# Fitting a minibinder to an Aspergillus phosphotransferase domain

Let's begin with a tryptophan. It sat in a loop of our target, an aminoglycoside phosphotransferase domain-containing protein from Aspergillus, and offered a broad aromatic face to a 63-residue minibinder.

Here is the target: MTTHRSSGWFDSKWLPQTIQPERDICGRTSQEIEALVALTKTECPCTPKYYASKHTNQSSDGWVPGGFLDYIVMEKLEGVTLSDEYLSDLPRREQQELRNAFKSSDVECQERGFYHLDASLSNLIWNKLKMKCYIVDWEARVRKAYPWDDDEYLRWGLL

And here is the starting binder: RRRFVVIVDGKEIDLDELQRKVEKAESLEEVVEAVREMFAGVKGVVVKIVSDDGELIFDVIVR

Co-folded model of the target and the binder:
Amino acid sequence: MTTHRSSGWFDSKWLPQTIQPERDICGRTSQEIEALVALTKTECPCTPKYYASKHTNQSSDGWVPGGFLDYIVMEKLEGVTLSDEYLSDLPRREQQELRNAFKSSDVECQERGFYHLDASLSNLIWNKLKMKCYIVDWEARVRKAYPWDDDEYLRWGLL
Amino acid sequence: RRRFVVIVDGKEIDLDELQRKVEKAESLEEVVEAVREMFAGVKGVVVKIVSDDGELIFDVIVR
């Protein structure tokens, strides 16, 4: 009997979420909707406003017969989506302005009870004109707040 | 029966009509076009569409 882990994800639970597709999709969508609704109600200045969502089942001839299809309508935030390429081209002073703006945004979200688990540059939008770093894609998050730690810059790829 | 609407730039968007168009779509490209047609002339929204198979996740940016 072996418990070898090649990925580290597959055997941590009694049943992987992907084997129960309706619950998996519902779970991720529910996490994002709950985050966006709460962040919008508390007027978070650095996350998309939630406008609406709709949970539906697909018809028998749909793409996933008997499954569901969910819609989330949210604010389009203006700015440049970050990447390693974009960061490498930024002046050093602007990189520091971005890090300061990101810290403010992350603290705003954590003060509202949301800690983002998908730390990736692709989930950050930099608006230099407003000096705002927006944080998006809230389907992977926890209801926790941690004291600020500069290691967050490293986790997000901002160093 | 009450419609599901969103109001953006003073325009009402009927989410029940969006659902009907998406249900008739035969491809992902048709879904994207339906969203863009429904929100034509409306700026500042993203419509995220998610299916329960976990493989049909996309954002439609409306300009």

Every structure was predicted, and the effect of each mutation was inferred from a computed assessment of the interface, so nothing here was measured.

At the start, the binder's third strand paired with a target strand, with backbone hydrogen bonds to target D70, I72 and M74. The binder's helices covered target K54, Y71, V73 and that tryptophan, W63. Each mutant was compared with the best binder so far, which I'll call the parent.

## The helical face and the paired strand

L15K, in the binder's first helix, was computed to be neutral. The leucine had only grazed target A52 and V73, whereas the lysine lay against target Y50 in a shifted pose. Binder L18 gained target Y51 and A52, but the second helix gave up some packing on target W63 and V73, so the changes may have cancelled. The starting design remained the parent.

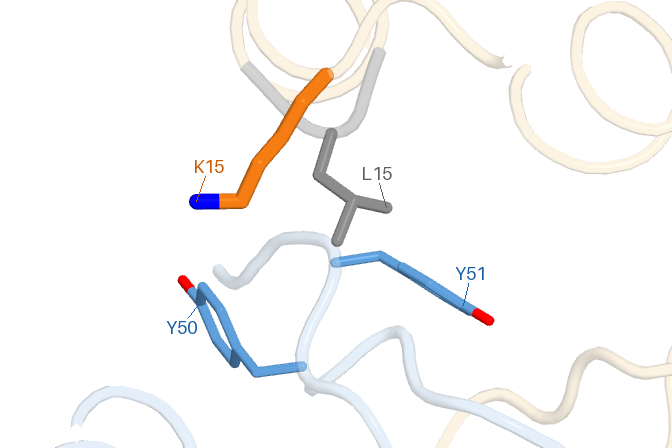
L15K is shown near target Y50 and Y51, with the old side chain gray, the new one orange and target residues blue. The close-ups each come from a single predicted structure, whose polar contacts are dashed; the text follows the consensus of the predictions, so the two can differ.

The pair F39V/R63Y also made little computed difference. Shrinking residue 39 in the second helix removed its contact with target V73, while the new tyrosine at the binder's tail reached target K76, where the arginine had found no steady partner. The pose shifted, and one contact perhaps paid for the other.

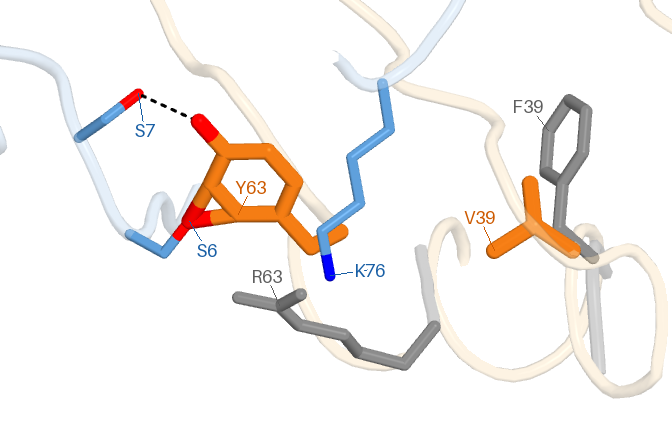
F39V/R63Y is shown with target S6, S7 and K76.

I49N/D52E was computed to be unfavorable, and the mutant could not be placed reliably. In the parent, I49 on the third strand had rested on target L69 and Y71, and D52 in the next loop had met target G67 and F68, with a backbone hydrogen bond to the latter. A polar asparagine seemed a poor match for that hydrophobic patch, though the longer acid may have contributed.

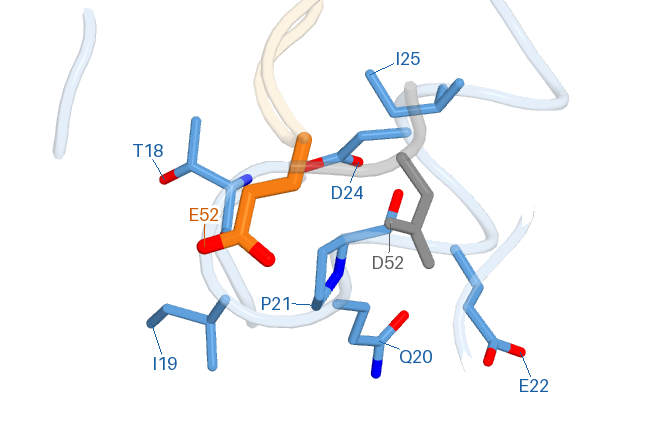
D52E is overlaid on the parent's pose near target P21, E22, D24 and I25.

With D16P, the computed effect was strongly unfavorable. The aspartate in the first helix had formed a salt bridge with target K54, and no dependable pose emerged for the mutant. Proline removes the charge and also lacks the backbone hydrogen that a helix uses, so either loss could have mattered.

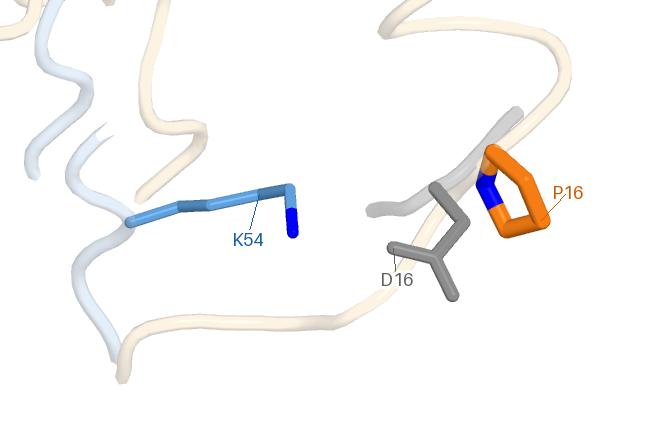
D16P is overlaid on the parent's pose beside target K54.

L15D/L28F came out as highly unfavorable in the computation, with its placement uncertain. Binder L15 had been at the fringe of target A52 and V73, and binder L28, in the second helix, had leaned on target W63. A charge in nonpolar surroundings or a bulky ring beside the tryptophan might have been responsible.

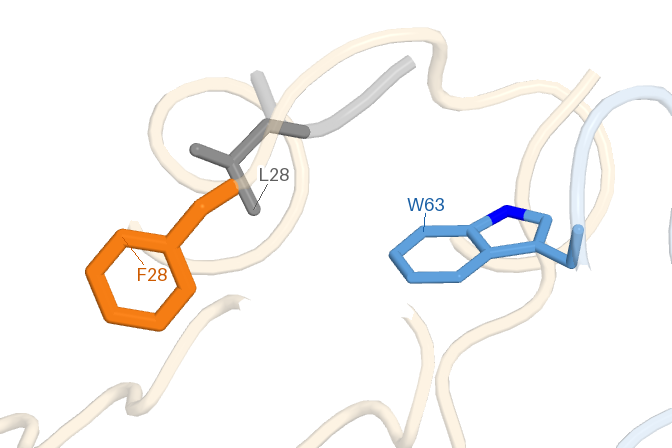
L28F is shown with target W63.

V47A, a small trim on the third strand, was computed to be unfavorable. The valine had packed against target V73, and the alanine mutant had no well-defined pose. Valine's branched side chain both favors a strand and fills space across the pairing, and alanine probably did less of each.

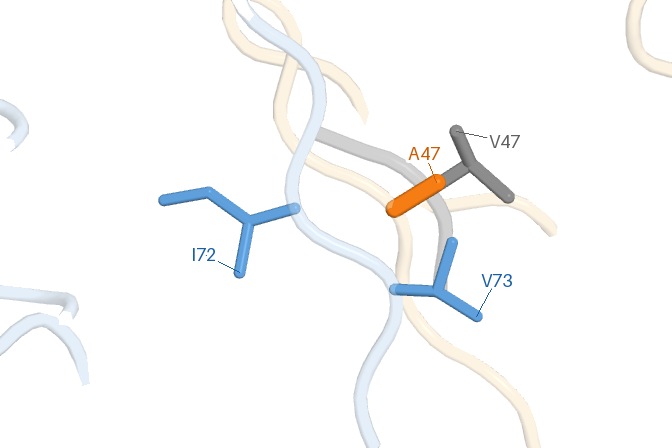
V47A is overlaid on the parent's pose beside target I72 and V73.

For E23R/G44R, the prediction was very unfavorable. Binder E23 in the first helix had only brushed target N57, while binder G44, in the loop entering the third strand, had shared a backbone hydrogen bond with target K76. Arginine there might have strained the turn or repelled the lysine, but with paired mutations and no trustworthy pose, that remained a guess.

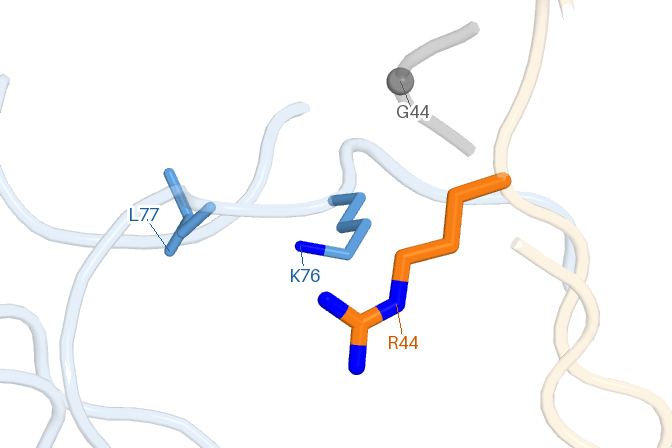
G44R is overlaid on the parent's pose near target K76 and L77.

At the other end of that strand, V50A/S51E was computed to be unfavorable. Binder V50 had packed on target I25 and bonded to the backbone of target D70, while binder S51 had made only glancing contacts. The mutant's position was unresolved, leaving lost hydrophobic bulk and added charge as possible causes.

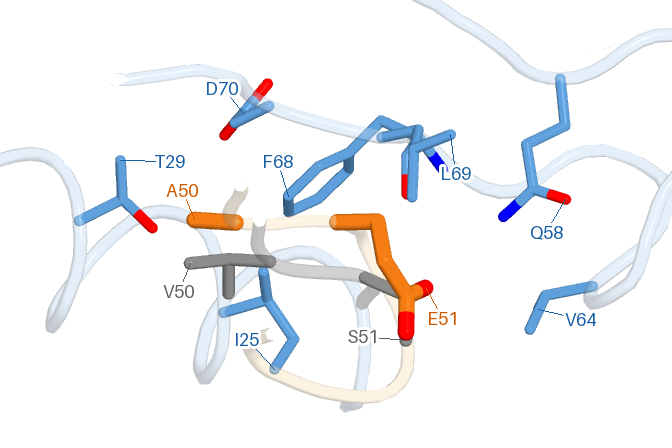
V50A/S51E is overlaid on the parent's pose near target I25, F68, L69 and D70.

## The rim and the first helix

F4M, near the binder's amino terminus, was neutral by computation. Methionine settled against target K54, which the phenylalanine had hardly reached. That closer fit of a flexible side chain apparently added little.

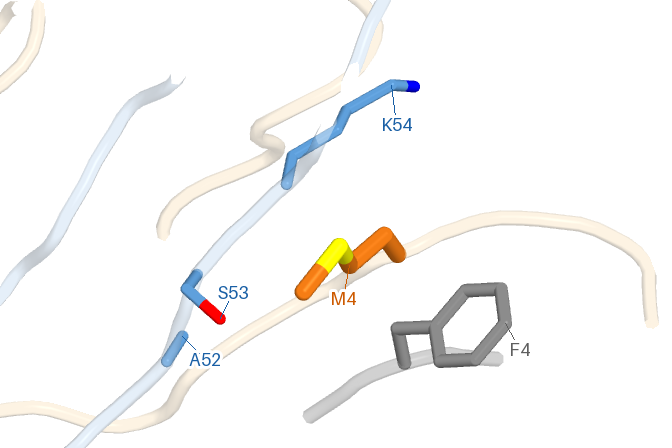
F4M is shown with target A52, S53 and K54.

Nor did I57L, on the fourth strand, change the computed outcome appreciably. The isoleucine had skimmed target R28, and the leucine had no lasting partner. The pose shifted, bringing binder D52 to target E22 and V64, but position 57 itself seemed peripheral.

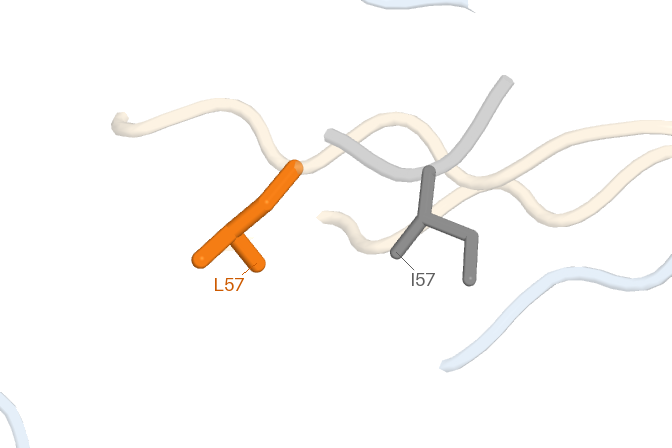
I57L is shown with no target residue close enough to draw.

S51E/R63N was computed to be neutral as well. Like the serine, the glutamate only brushed target Q58, F68 and their neighbors, and the asparagine just reached target K76. This tolerance suggested that V50A had been the costly part of the earlier pair, although S51E was never tested alone.

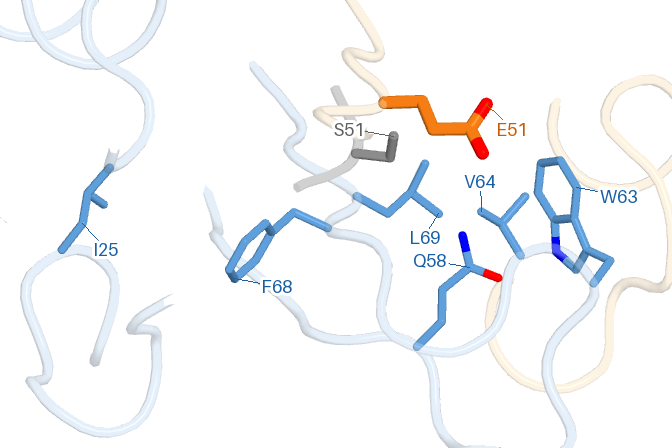
S51E is shown among target I25, Q58, W63, V64, F68 and L69.

L15I/D16P gave a strongly unfavorable prediction and no reliable pose. These helix positions had supplied the light touch on target A52 and V73 and the salt bridge to target K54. Since D16P alone had been very damaging, the proline was probably explanation enough.

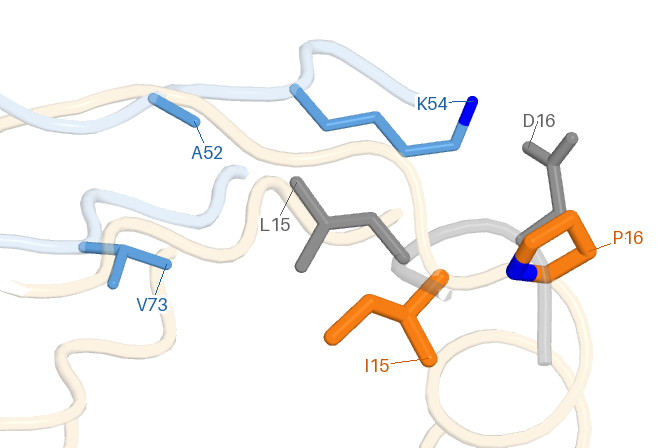
L15I/D16P is overlaid on the parent's pose near target A52, K54 and V73.

## The hairpin beside the tryptophan

D53A, in the loop joining the third and fourth strands, was computed to be strongly favorable. The aspartate had scarcely met target V64. In a shifted pose, the alanine nestled against target F10 and W63 and formed backbone hydrogen bonds with target W9 and F10. Binder V22 also gained a hydrogen bond to target W63, though some packing on target M74 and K76 was lost.

Why might a smaller residue have done more? A carboxylate is costly to strip of water, so replacing it with a nonpolar stub plausibly let the loop approach those aromatic rings. This mutant became the parent.

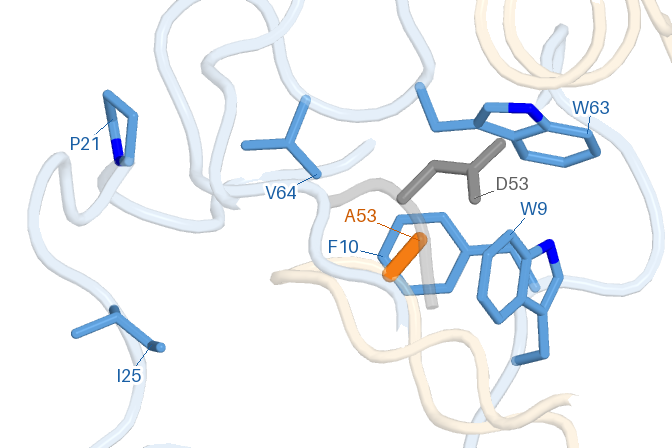
D53A is shown with target W9, F10, W63 and V64.

On that background, V50I/F58Y was computed to be favorable. Binder residue 50 kept its backbone bond to target D70, while its packing moved from target F68 to D70 and I72. On the fourth strand, residue 58 kept target H4 but let go of target T2.

The pose shifted again: binder F4 left target K54 for T40 and K41, and binder L15 moved onto target Y51. The larger isoleucine may have filled the strand junction better, but neither mutation could be credited separately. Both were carried forward.

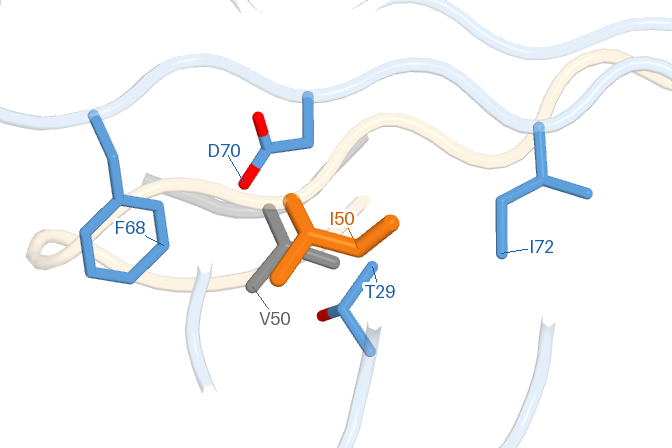
V50I is shown with target T29, F68, D70 and I72.

The computed effect of D59T, also on the fourth strand, was severely unfavorable. The aspartate had lain against target K76 in a salt bridge, whereas threonine held no steady contact. Binder V35, Y58 and I61 lost packing too. A neutral side chain could not replace that charge pair, which had probably secured this side of the interface.

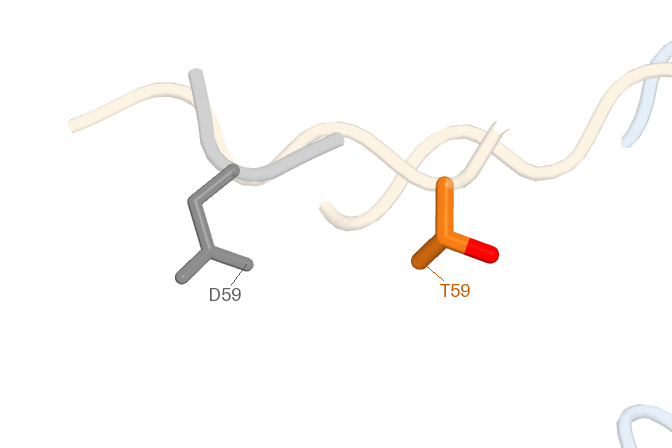
D59T is shown with no target residue near enough to draw.

## The aromatic contacts and the strand junction

F39Y, in the second helix, was computed to be strongly unfavorable. Both rings packed on target Y51, and the only contact lost was between binder I61 and target T2, so the contacts did not explain the size of the effect. One possibility was that the added hydroxyl sat poorly in a nonpolar space.

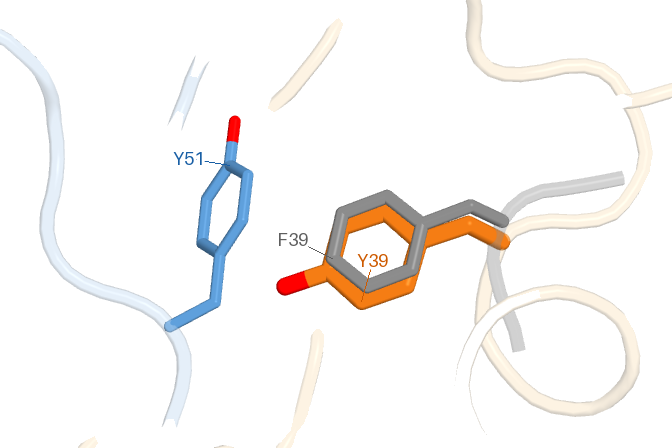
F39Y is shown beside target Y51.

I50V/E55V proved unfavorable in the computation. Back as valine, binder residue 50 traded its packing on target D70 and I72 for F68. On the fourth strand, residue 55 shed a negative charge close to target E139 and gained a backbone hydrogen bond with target S7. That looked helpful locally, yet the pose shifted and binder F4 retreated from target T40 and K41 to K54. The reversal fitted a role for isoleucine in setting the pose, without ruling out harm from E55V.

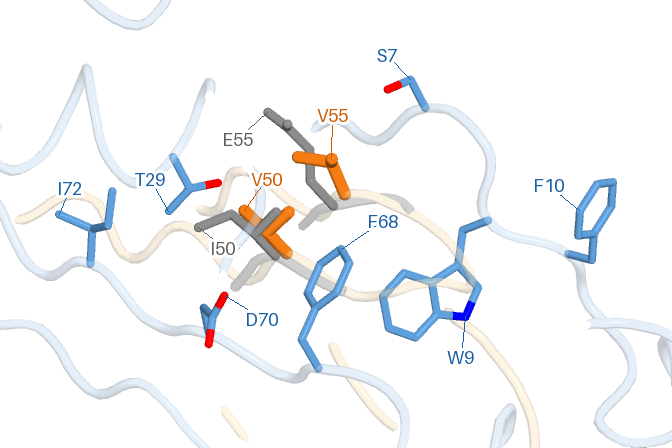
I50V/E55V is shown with target S7, F68, D70 and I72.

F4W was computed to be favorable, and it was kept. The tryptophan touched the same target residues as the phenylalanine had: V37, T40 and K41 on a helix, and Y50 in a loop. Its larger ring presumably covered that patch more fully. The neutral F4M had been tested in an earlier pose, where this position faced target K54. Binder I61 again lost target T2, making that loss an unlikely explanation for F39Y.

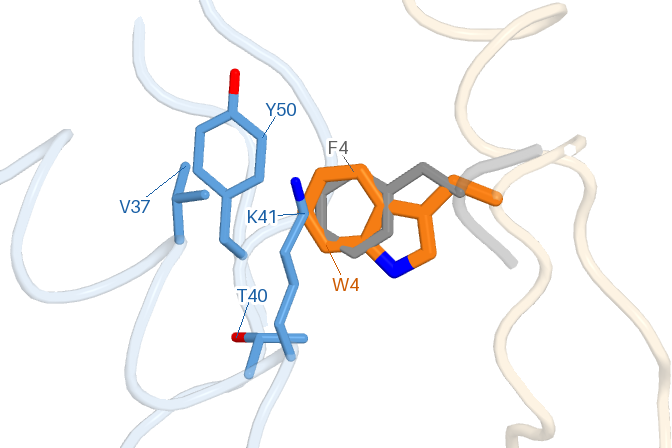
F4W is shown with target V37, T40, K41 and Y50.

## The interface as a whole

The best design carried F4W/V50I/D53A/F58Y. It was computed to be far more favorable than the start, and its interface was confidently predicted.

Here is its sequence: RRRWVVIVDGKEIDLDELQRKVEKAESLEEVVEAVREMFAGVKGVVVKIISDAGELIYDVIVR

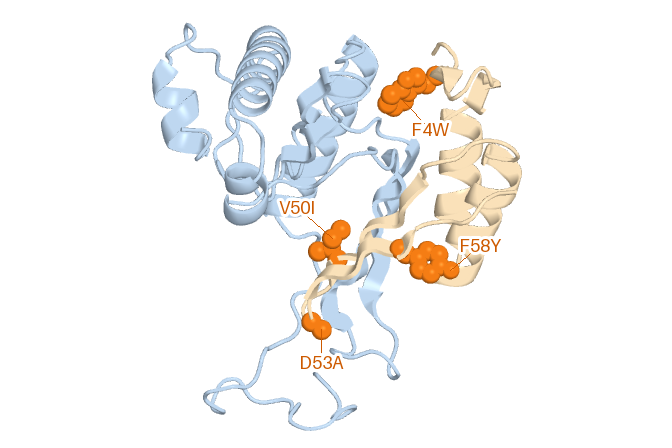
The final complex is shown with the target pale blue, the binder pale orange and the side chains that differ from the start as orange spheres.

So what did this target want? The predictions favored a binder strand paired with target D70, I72 and M74 and bearing branched hydrophobic side chains: binder V47 and I49 against target Y71, and binder I50 against target I72. They favored a small nonpolar residue at binder position 53 beside target W63, a large aromatic at position 4 against the target helix, and phenylalanine over tyrosine at position 39 beside target Y51. Salt bridges from binder D59 to target K76 and from binder K48 to target E32 completed the modelled interface, though only the former was tested.

The predictions disfavored proline at binder position 16, alanine at 47, aspartate at 53 and loss of the acid at 59. With less certainty, because those mutations came in pairs, they also argued for keeping glycine at 44 and hydrophobic bulk at 49 and 50.